# Fitting a minibinder to a putative 6-carboxy-5,6,7,8-tetrahydropterin synthase

The surface covered by the binder had two adjoining parts: the exposed edge of the target's first strand, and a largely hydrophobic patch formed by a loop and a helix, with lysines along its rim. The target was a putative 6-carboxy-5,6,7,8-tetrahydropterin synthase from a Candidatus Lokiarchaeota archaeon, possibly a single domain of it. All structures and binding outcomes here were predicted by computer, and none was measured.

Target sequence: MSYKIIVNESKVKFSACHFLKEHPKCSRLHGHNYYVSVEVSGPLDENYFVIDFMELKNQLKAIVEPLDHYILVPTKAPDISITEEGDSVEILTSNKRYVFPSSDVSFLPLPATTSELLAKHIYVQLKEKYPNIQILVKVGESKSTMATYQE

Starting binder sequence: REREPEDEEEMFAAFDAFLERFIEDADDSDDDDEFELIIIDDDGNEYILILKYDPDDGEIYAYFR

Predicted complex (target, then binder):
């Protein structure tokens, strides 16, 4: 017997704006409503749970809250210069300059804000809380086009 | 000397615990919630219980797929 719990949102988990450089059409600032799903596999504990899935949902909500309603900025991107000045953030790319209020920006220690790297970001934080549990994270711009991360 | 639980009893207990846990706390947000418990037996048969909370009508839905 094998057991799996899936935590789904049938609606958007978080809404965010970003920019990507890998595609000429997607290099403009734009937003998505992201869907997030988490799968956990393992044996049953003494209370017949794989995991307390309501607590897992609460942890997942806390992890995505700093992404929700923000402009996501990848601090490890190779072609981005980030300068904080007063209440503003200036972001220089190879061909663009952005200036945003600092309060609208979420900095992520990632080289890009692709769905796969967002899934990895969520996975790492979940794995810190549940180091001995098998976890798979899905992130996508629709339920049919989700990137998957597991180790 | 550990014994494996009887598969049918263990499966029923897992579904029962899943439903009871959901009912305790399901109604506390404006977000849709959806959870699935998937059990795969040794023959490869899948048994899936789905639990949903619909914030539009405030109702809990539980069904096998």
């Amino acid at each position: 017997m094998s057991y799996k719990i899936i935590v789904n949102e049938s609606k958007v988990k978080f809404s965010a704006c970003h920019f990507l450089k890998e595609h000429p059409k997607c290099s403009r600032l734009h937003g998505h409503n992201y869907y997030v799903s988490v799968e956990v596999s393992g044996p049953l504990d003494e209370n017949y749970f794989v995991i307390d899935f309501m607590e897992l949902k609460n942890q997942l909500k806390a992890i995505v809250e700093p992404l929700d309603h923000y402009i996501l900025v990848p601090t490890k991107a190779p072609d981005i210069s980030i300068t904080e000045e007063g209440d503003s953030v200036e972001i220089l790319t190879s061909n663009k300059r952005y200036v945003f209020p600092s309060s609208d920006v979420s900095f992520l220690p990632l080289p890009a804000t692709t769905s796969e790297l967002l899934a990895k970001h969520i996975y790492v934080q979940l794995k810190e809380k549940y180091p001995n549990i098998q976890i798979l994270v899905k992130v996508g711009e629709s339920k049919s086009t989700m990137a998957t991360y597991q180790e | 000397r550990e014994r494996e639980p009887e598969d049918e009893e263990e499966m029923f207990a897992a579904f029962d615990a899943f439903l009871e846990r959901f009912i305790e706390d399901a109604d506390d947000s404006d977000d849709d919630d959806e959870f699935e418990l998937i059990i795969i037996d040794d023959d490869g048969n899948e048994y899936i219980l789905i639990l949903k909370y619909d914030p539009d009508d405030g109702e809990i839905y539980a069904y096998f797929r």

The 65-residue binder paired its first strand with the target's through backbone hydrogen bonds to S2, K4, I6 and N8. Its helix lay across target L44, Y48, F49, F53 and M54. Each candidate was made from, and compared with, the best design so far, called the parent sequence.

## Candidate 1: A13N, D31E, I38V and I40T

The modeled complex suggested that A13N, D31E, I38V and I40T together tightened binding. In the binder's helix, A13 had only rested against target Y48, whereas N13 also hydrogen-bonded to it. Loop residue 31 traded a salt bridge with target K61 for packing against K11. On the strand, V38 and T40 preserved the backbone bonds to target K4 and S2, although V38 no longer reached I6.

The added hydrogen bond may have helped, but no mutation was tested alone. All four were carried forward.

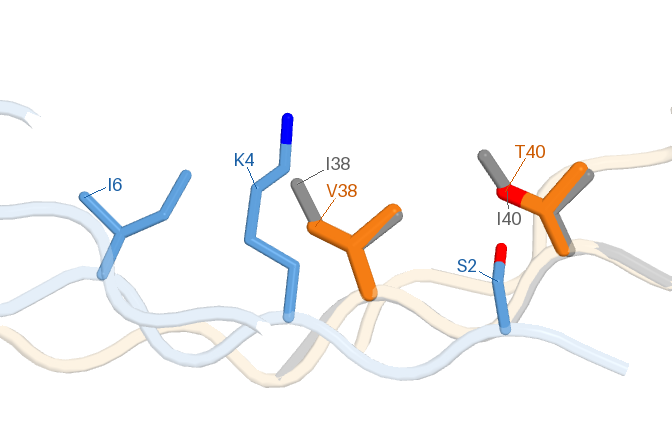
I38V and I40T beside target S2, K4 and I6, with old side chains in gray, new ones in orange and target residues in blue. Throughout, dashed lines are the polar contacts of just the one model drawn; the text counts only contacts that most of the models share.

## Candidate 2: R3M and E34D

For R3M with E34D, the prediction was stronger binding. Near the binder's N-terminus, R3 had lacked a stable contact, and M3 just grazed target M1. Strand residue D34 kept the backbone bond and packing that E34 had made with target N8. Elsewhere, binder E31 packed against target K61, and binder D56 formed a salt bridge with K11.

The benefit may have come from these indirect adjustments at the lysine rim. This candidate became the parent sequence.

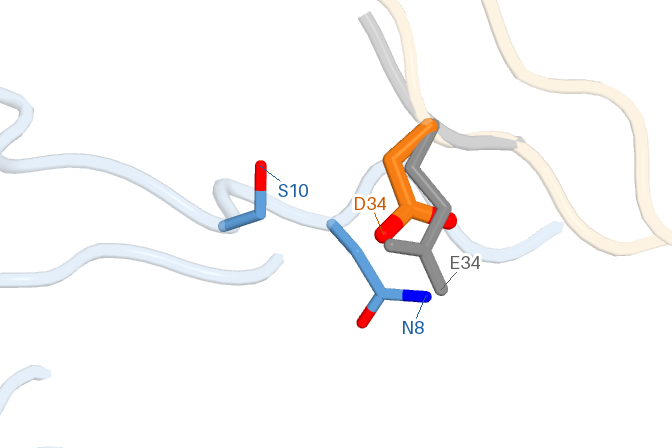
E34D beside target N8 and S10.

## Candidate 3: A17V, E31W, I39M and T40L

A17V, E31W, I39M and T40L brought a large predicted loss of affinity. No reliable complex emerged, so the new contacts were unknown. In the parent sequence, binder A17 had touched target F49, E31 had paired with K57 and K61, I39 had packed against M1 and Y3, and T40 had bonded to the S2 backbone. Tryptophan could not supply those salt bridges, but any of the four mutations might have contributed. None was kept.

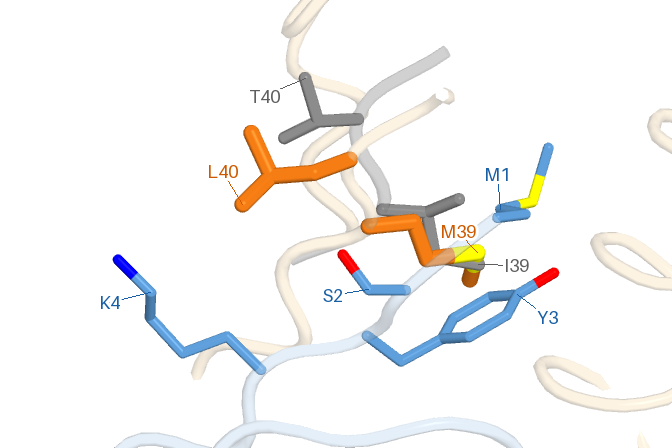
I39M and T40L with target M1, S2, Y3 and K4.

## Candidate 4: I39V and I60V

When I39V and I60V were modeled, the complex was essentially unaffected. Valine, one carbon smaller than isoleucine, stayed against target Y3 but lost M1, while binder A14 picked up a contact with Y3. Position 60, in the binder's third strand, had no lasting target contact in either form. The reach from position 39 to M1 thus seemed dispensable. The parent sequence stayed.

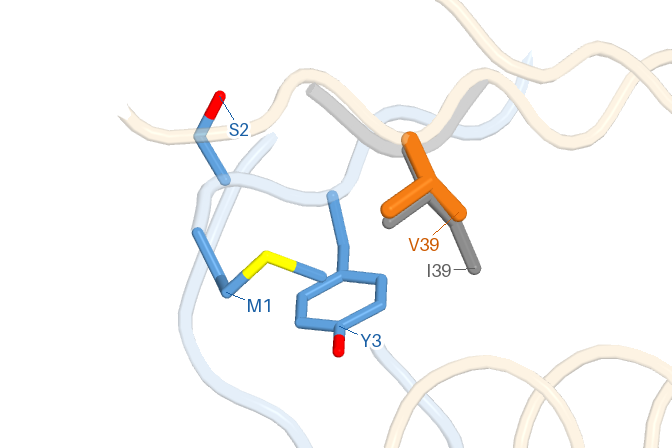
I39V near target M1, S2 and Y3.

## Candidate 5: E10Y and D41R

The E10Y and D41R mutant looked like a major step backward in the prediction. Helix residue E10 had hydrogen-bonded to target Y3 and packed against Y3 and L44. Tyrosine spread onto M1 and Y48 as well, but lost the hydrogen bond. At the end of the strand, R41 packed against target M1, which D41 had only brushed.

Binder A14 also slipped from target L44 to Y48. Wider contact may have come at the cost of a well-seated helix, and the pair was dropped.

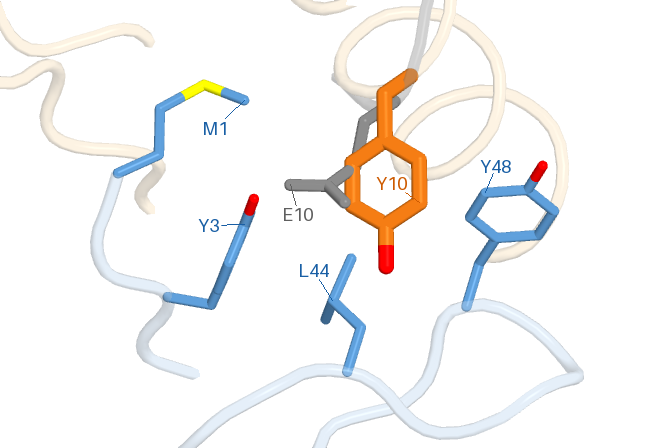
E10Y among target M1, Y3, L44 and Y48.

## Candidate 6: F18M and I39V

Modeling suggested that F18M with I39V left binding about the same. In the helix, methionine covered target I5 and F53 just as phenylalanine had, and V39 again touched Y3 without M1. A flexible hydrophobic chain could apparently stand in for the ring at position 18. Neither mutation was adopted.

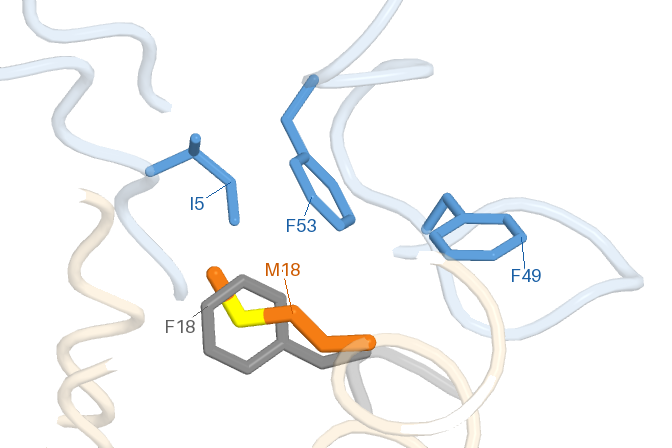
F18M with target I5, F49 and F53.

## Candidate 7: N13M, A17L and D56E

The computed call for N13M, A17L and D56E was sharply weaker binding. M13 still lay against target Y48 but gave up asparagine's hydrogen bond. L17 extended from target F49 onto Y48, and loop residue E56 lost the salt bridge that D56 had made with K11.

Binder A14 and F18 also parted from target L44 and I5, respectively. The two larger helix side chains may have shifted its packing, though the cause was not isolated. All three mutations were discarded.

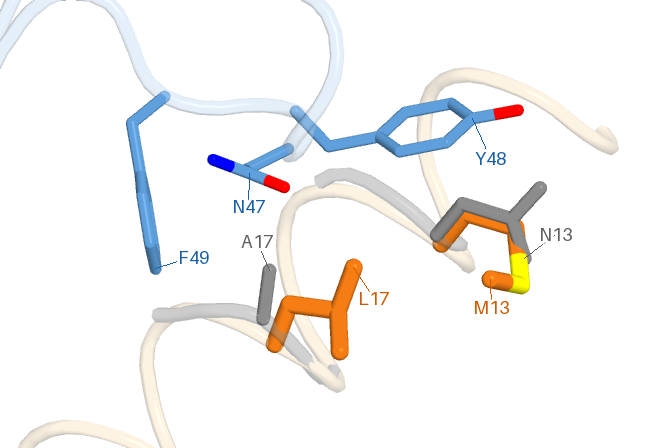
A17L and N13M near target N47, Y48 and F49.

## Candidate 8: A17S and I39T

For A17S and I39T, predicted affinity fell steeply. S17 retained alanine's contact with target F49 and added a hydrogen bond to the N47 backbone. T39 kept target Y3 and lost M1, while the binder's D56 salt bridge to K11 disappeared.

Valine at 39 had lost M1 harmlessly, so that contact was an unlikely explanation. Placing hydroxyl groups against hydrophobic surface may have carried a desolvation cost. The parent sequence was retained.

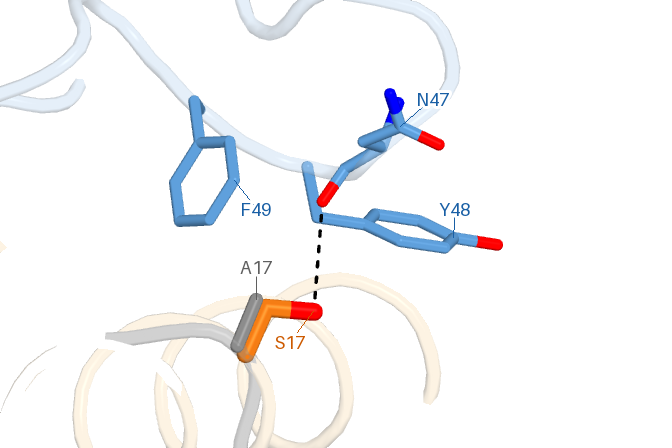
A17S next to target N47, Y48 and F49.

## Candidate 9: F22W and F35K

When F22W and F35K were modeled, the complex was severely destabilized, leaving no dependable binding arrangement. Helix residue F22 had touched target F53, and strand residue F35 had nestled among V7, F53, M54 and K57. Lysine in that greasy site, beside a target lysine, was a plausible culprit, although the bulkier tryptophan could also have interfered. Both were rejected.

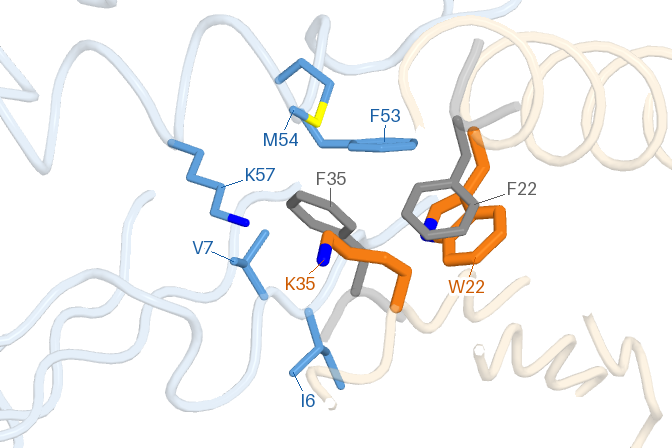
F35K and F22W with target I6, V7, F53, M54 and K57.

## Candidate 10: E10K, A17L, D34I and E36H

The mutant carrying E10K, A17L, D34I and E36H looked far worse computationally, and its position on the target was uncertain. Binder E10 had hydrogen-bonded to target Y3, A17 had touched F49, and D34 and E36 had paired with N8 and I6. Removing three acidic residues may have reduced the attraction to a lysine-bearing surface, but individual effects could not be separated. Nothing was carried forward.

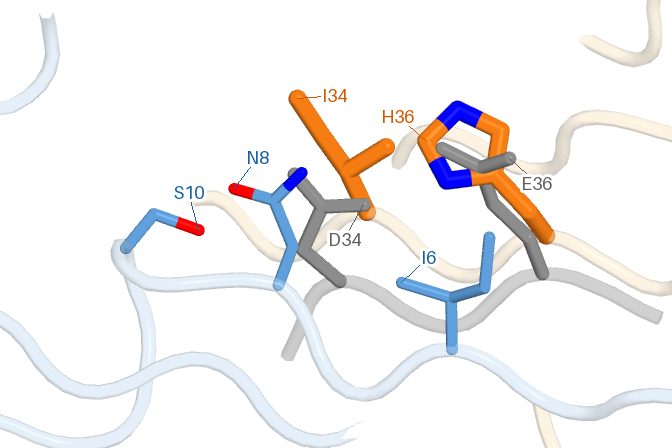
E36H and D34I along target I6, N8 and S10.

## Candidate 11: A17R and I39V

The predicted complex suggested that A17R with I39V made little difference to binding. Where alanine had touched only target F49, arginine packed against Y48 and F49 and hydrogen-bonded to the N47 backbone. V39 behaved as before, and binder D56 lost its salt bridge to K11.

Size alone therefore could not explain the earlier losses involving position 17. Arginine's flexible stem perhaps lay along the rings while its tip found a polar partner. The parent sequence was unchanged.

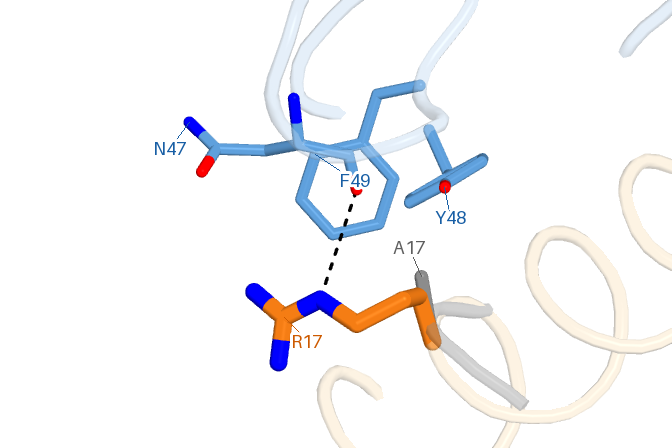
A17R beside target N47, Y48 and F49.

## Candidate 12: R21K and F35G

For R21K and F35G, the model called binding far weaker. In the helix, K21 preserved arginine's salt bridge to target D52 and its contact with F49, but lost F53 and M54. G35 only skimmed target I6 and F53, vacating the site that phenylalanine had filled.

Both mutations uncovered the same hydrophobic patch, which probably explained the loss, and glycine may also have loosened the strand. Neither was kept.

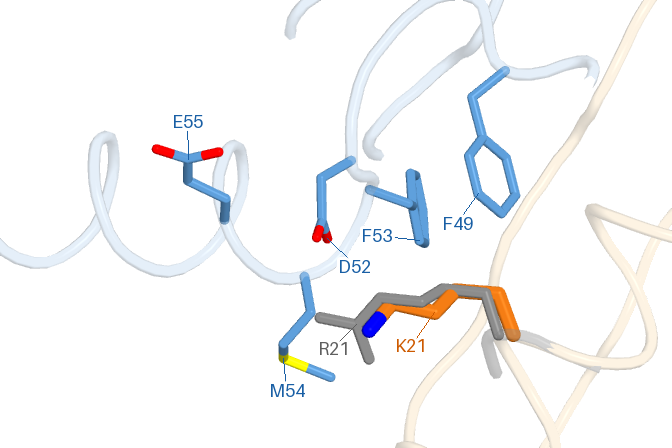
R21K with target F49, D52, F53, M54 and E55.

## Candidate 13: D34Y, L37W and V38Q

D34Y, L37W and V38Q produced a large drop in expected affinity, and no trustworthy complex. All three lay in the pairing strand, where binder D34 had bonded to target N8, L37 had packed against I5, and V38 had bonded to K4. Larger side chains may have disturbed this close fit, but there were no new contacts to check that against. The candidate was set aside.

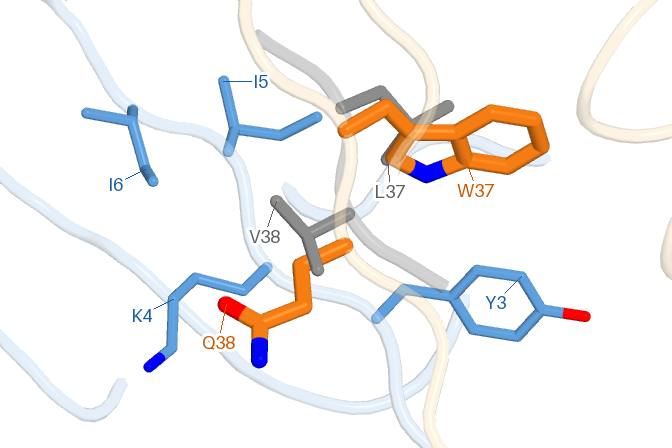
V38Q and L37W along target Y3, K4, I5 and I6.

## Candidate 14: F18Y, E31Q, D32T and D33N

Modeling F18Y, E31Q, D32T and D33N gave a much less stable complex. Y18 kept target I5 and F53, added F49, and hydrogen-bonded to the backbone of V50 and I51. Neutralizing binder positions 31 to 33 removed their salt bridges to target K57 and K61, although D25 and D34 formed new ones with K57 and K11.

Binder F35 also lost target M54 and K57. The cost could have come from reorganizing this region or from burying the tyrosine hydroxyl. The parent sequence stood.

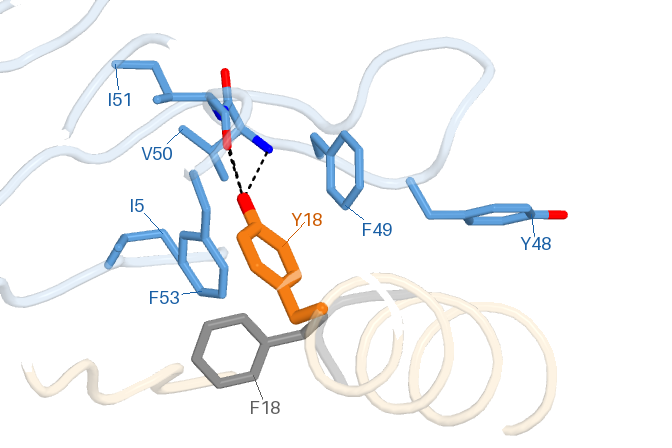
F18Y among target I5, Y48, F49, V50, I51 and F53.

## Candidate 15: N13L and I39V

The N13L and I39V mutant looked like a wash in the model. L13 packed against target Y48 without asparagine's hydrogen bond, and V39 once more held Y3 alone. That hydrogen bond therefore appeared optional, which cautioned against crediting it for candidate 1 or blaming its loss for candidate 7. Neither mutation was retained.

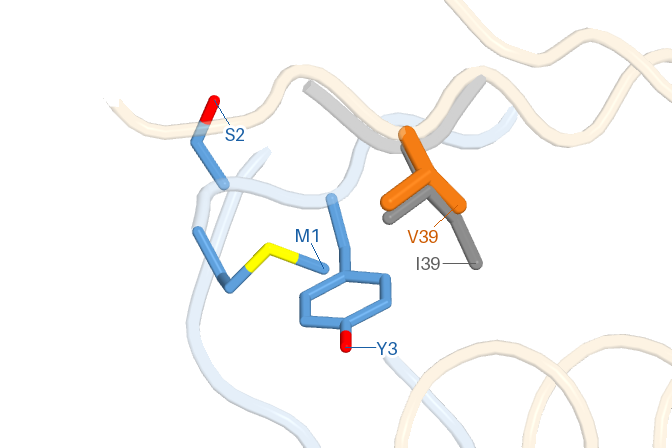
I39V alongside target M1, S2 and Y3.

## Candidate 16: D25E, D33L and N45E

The modeled complex suggested that D25E, D33L and N45E strengthened binding. Helix residue E25 settled against target M54, which the shorter aspartate had scarcely reached. Strand residue L33 exchanged a salt bridge with target K57 for packing against M54 and K57. Position 45, in the second strand, stayed out of contact.

Better coverage of M54 plausibly outweighed both the missing salt bridge and the lost contacts of binder F22 with target F53 and L37 with I5. All three mutations were kept.

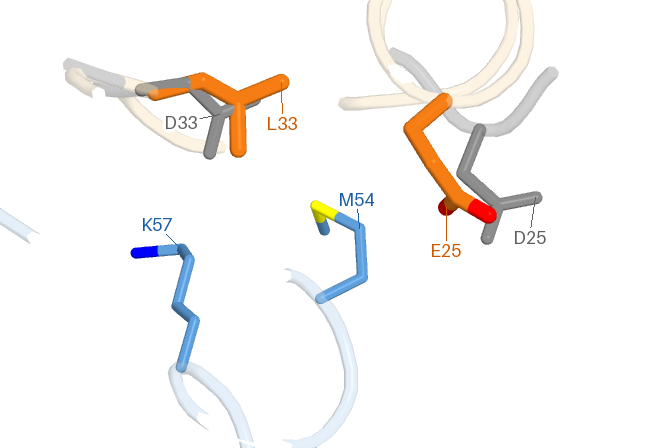
D33L and D25E beside target M54 and K57.

## The resulting design

Candidate 16 was the best overall, with a confidently modeled interface and far better predicted binding than the start. It carried R3M, A13N, D25E, D31E, D33L, E34D, I38V, I40T and N45E.

Final binder sequence: REMEPEDEEEMFNAFDAFLERFIEEADDSDEDLDFELVITDDDGEEYILILKYDPDDGEIYAYFR

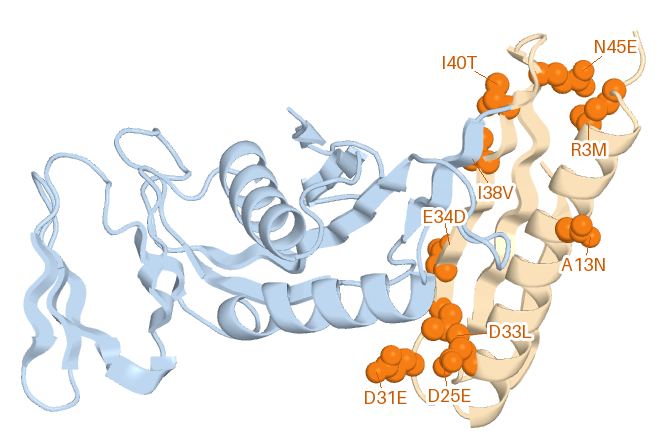
The final complex, with the target in pale blue, the binder in pale orange and side chains that differ from the start as orange spheres.

## What this target wants from a binder

The predictions favored a strand paired to target S2, K4, I6 and N8 through binder positions 40, 38, 36 and 34. Beside it, they favored covering target F53 and M54 with binder F35, the long R21 that also paired with D52, and the combination of E25 and L33. Position 18 accepted phenylalanine or methionine, and position 39 isoleucine or valine.

Along the helix, the best models kept E10 bonded to target Y3 and alanine at 17, though arginine was tolerated there. Position 13 took asparagine or leucine against Y48. Acidic binder residues at 31, 32, 54 and 56 suited target K61 and K11.

The predictions disfavored combinations that removed F35, crowded the pairing strand or stripped several acidic residues at once. Extra hydrogen bonds or broader packing did not reliably improve modeled binding, and since mutations always came in groups, these preferences remained inferences.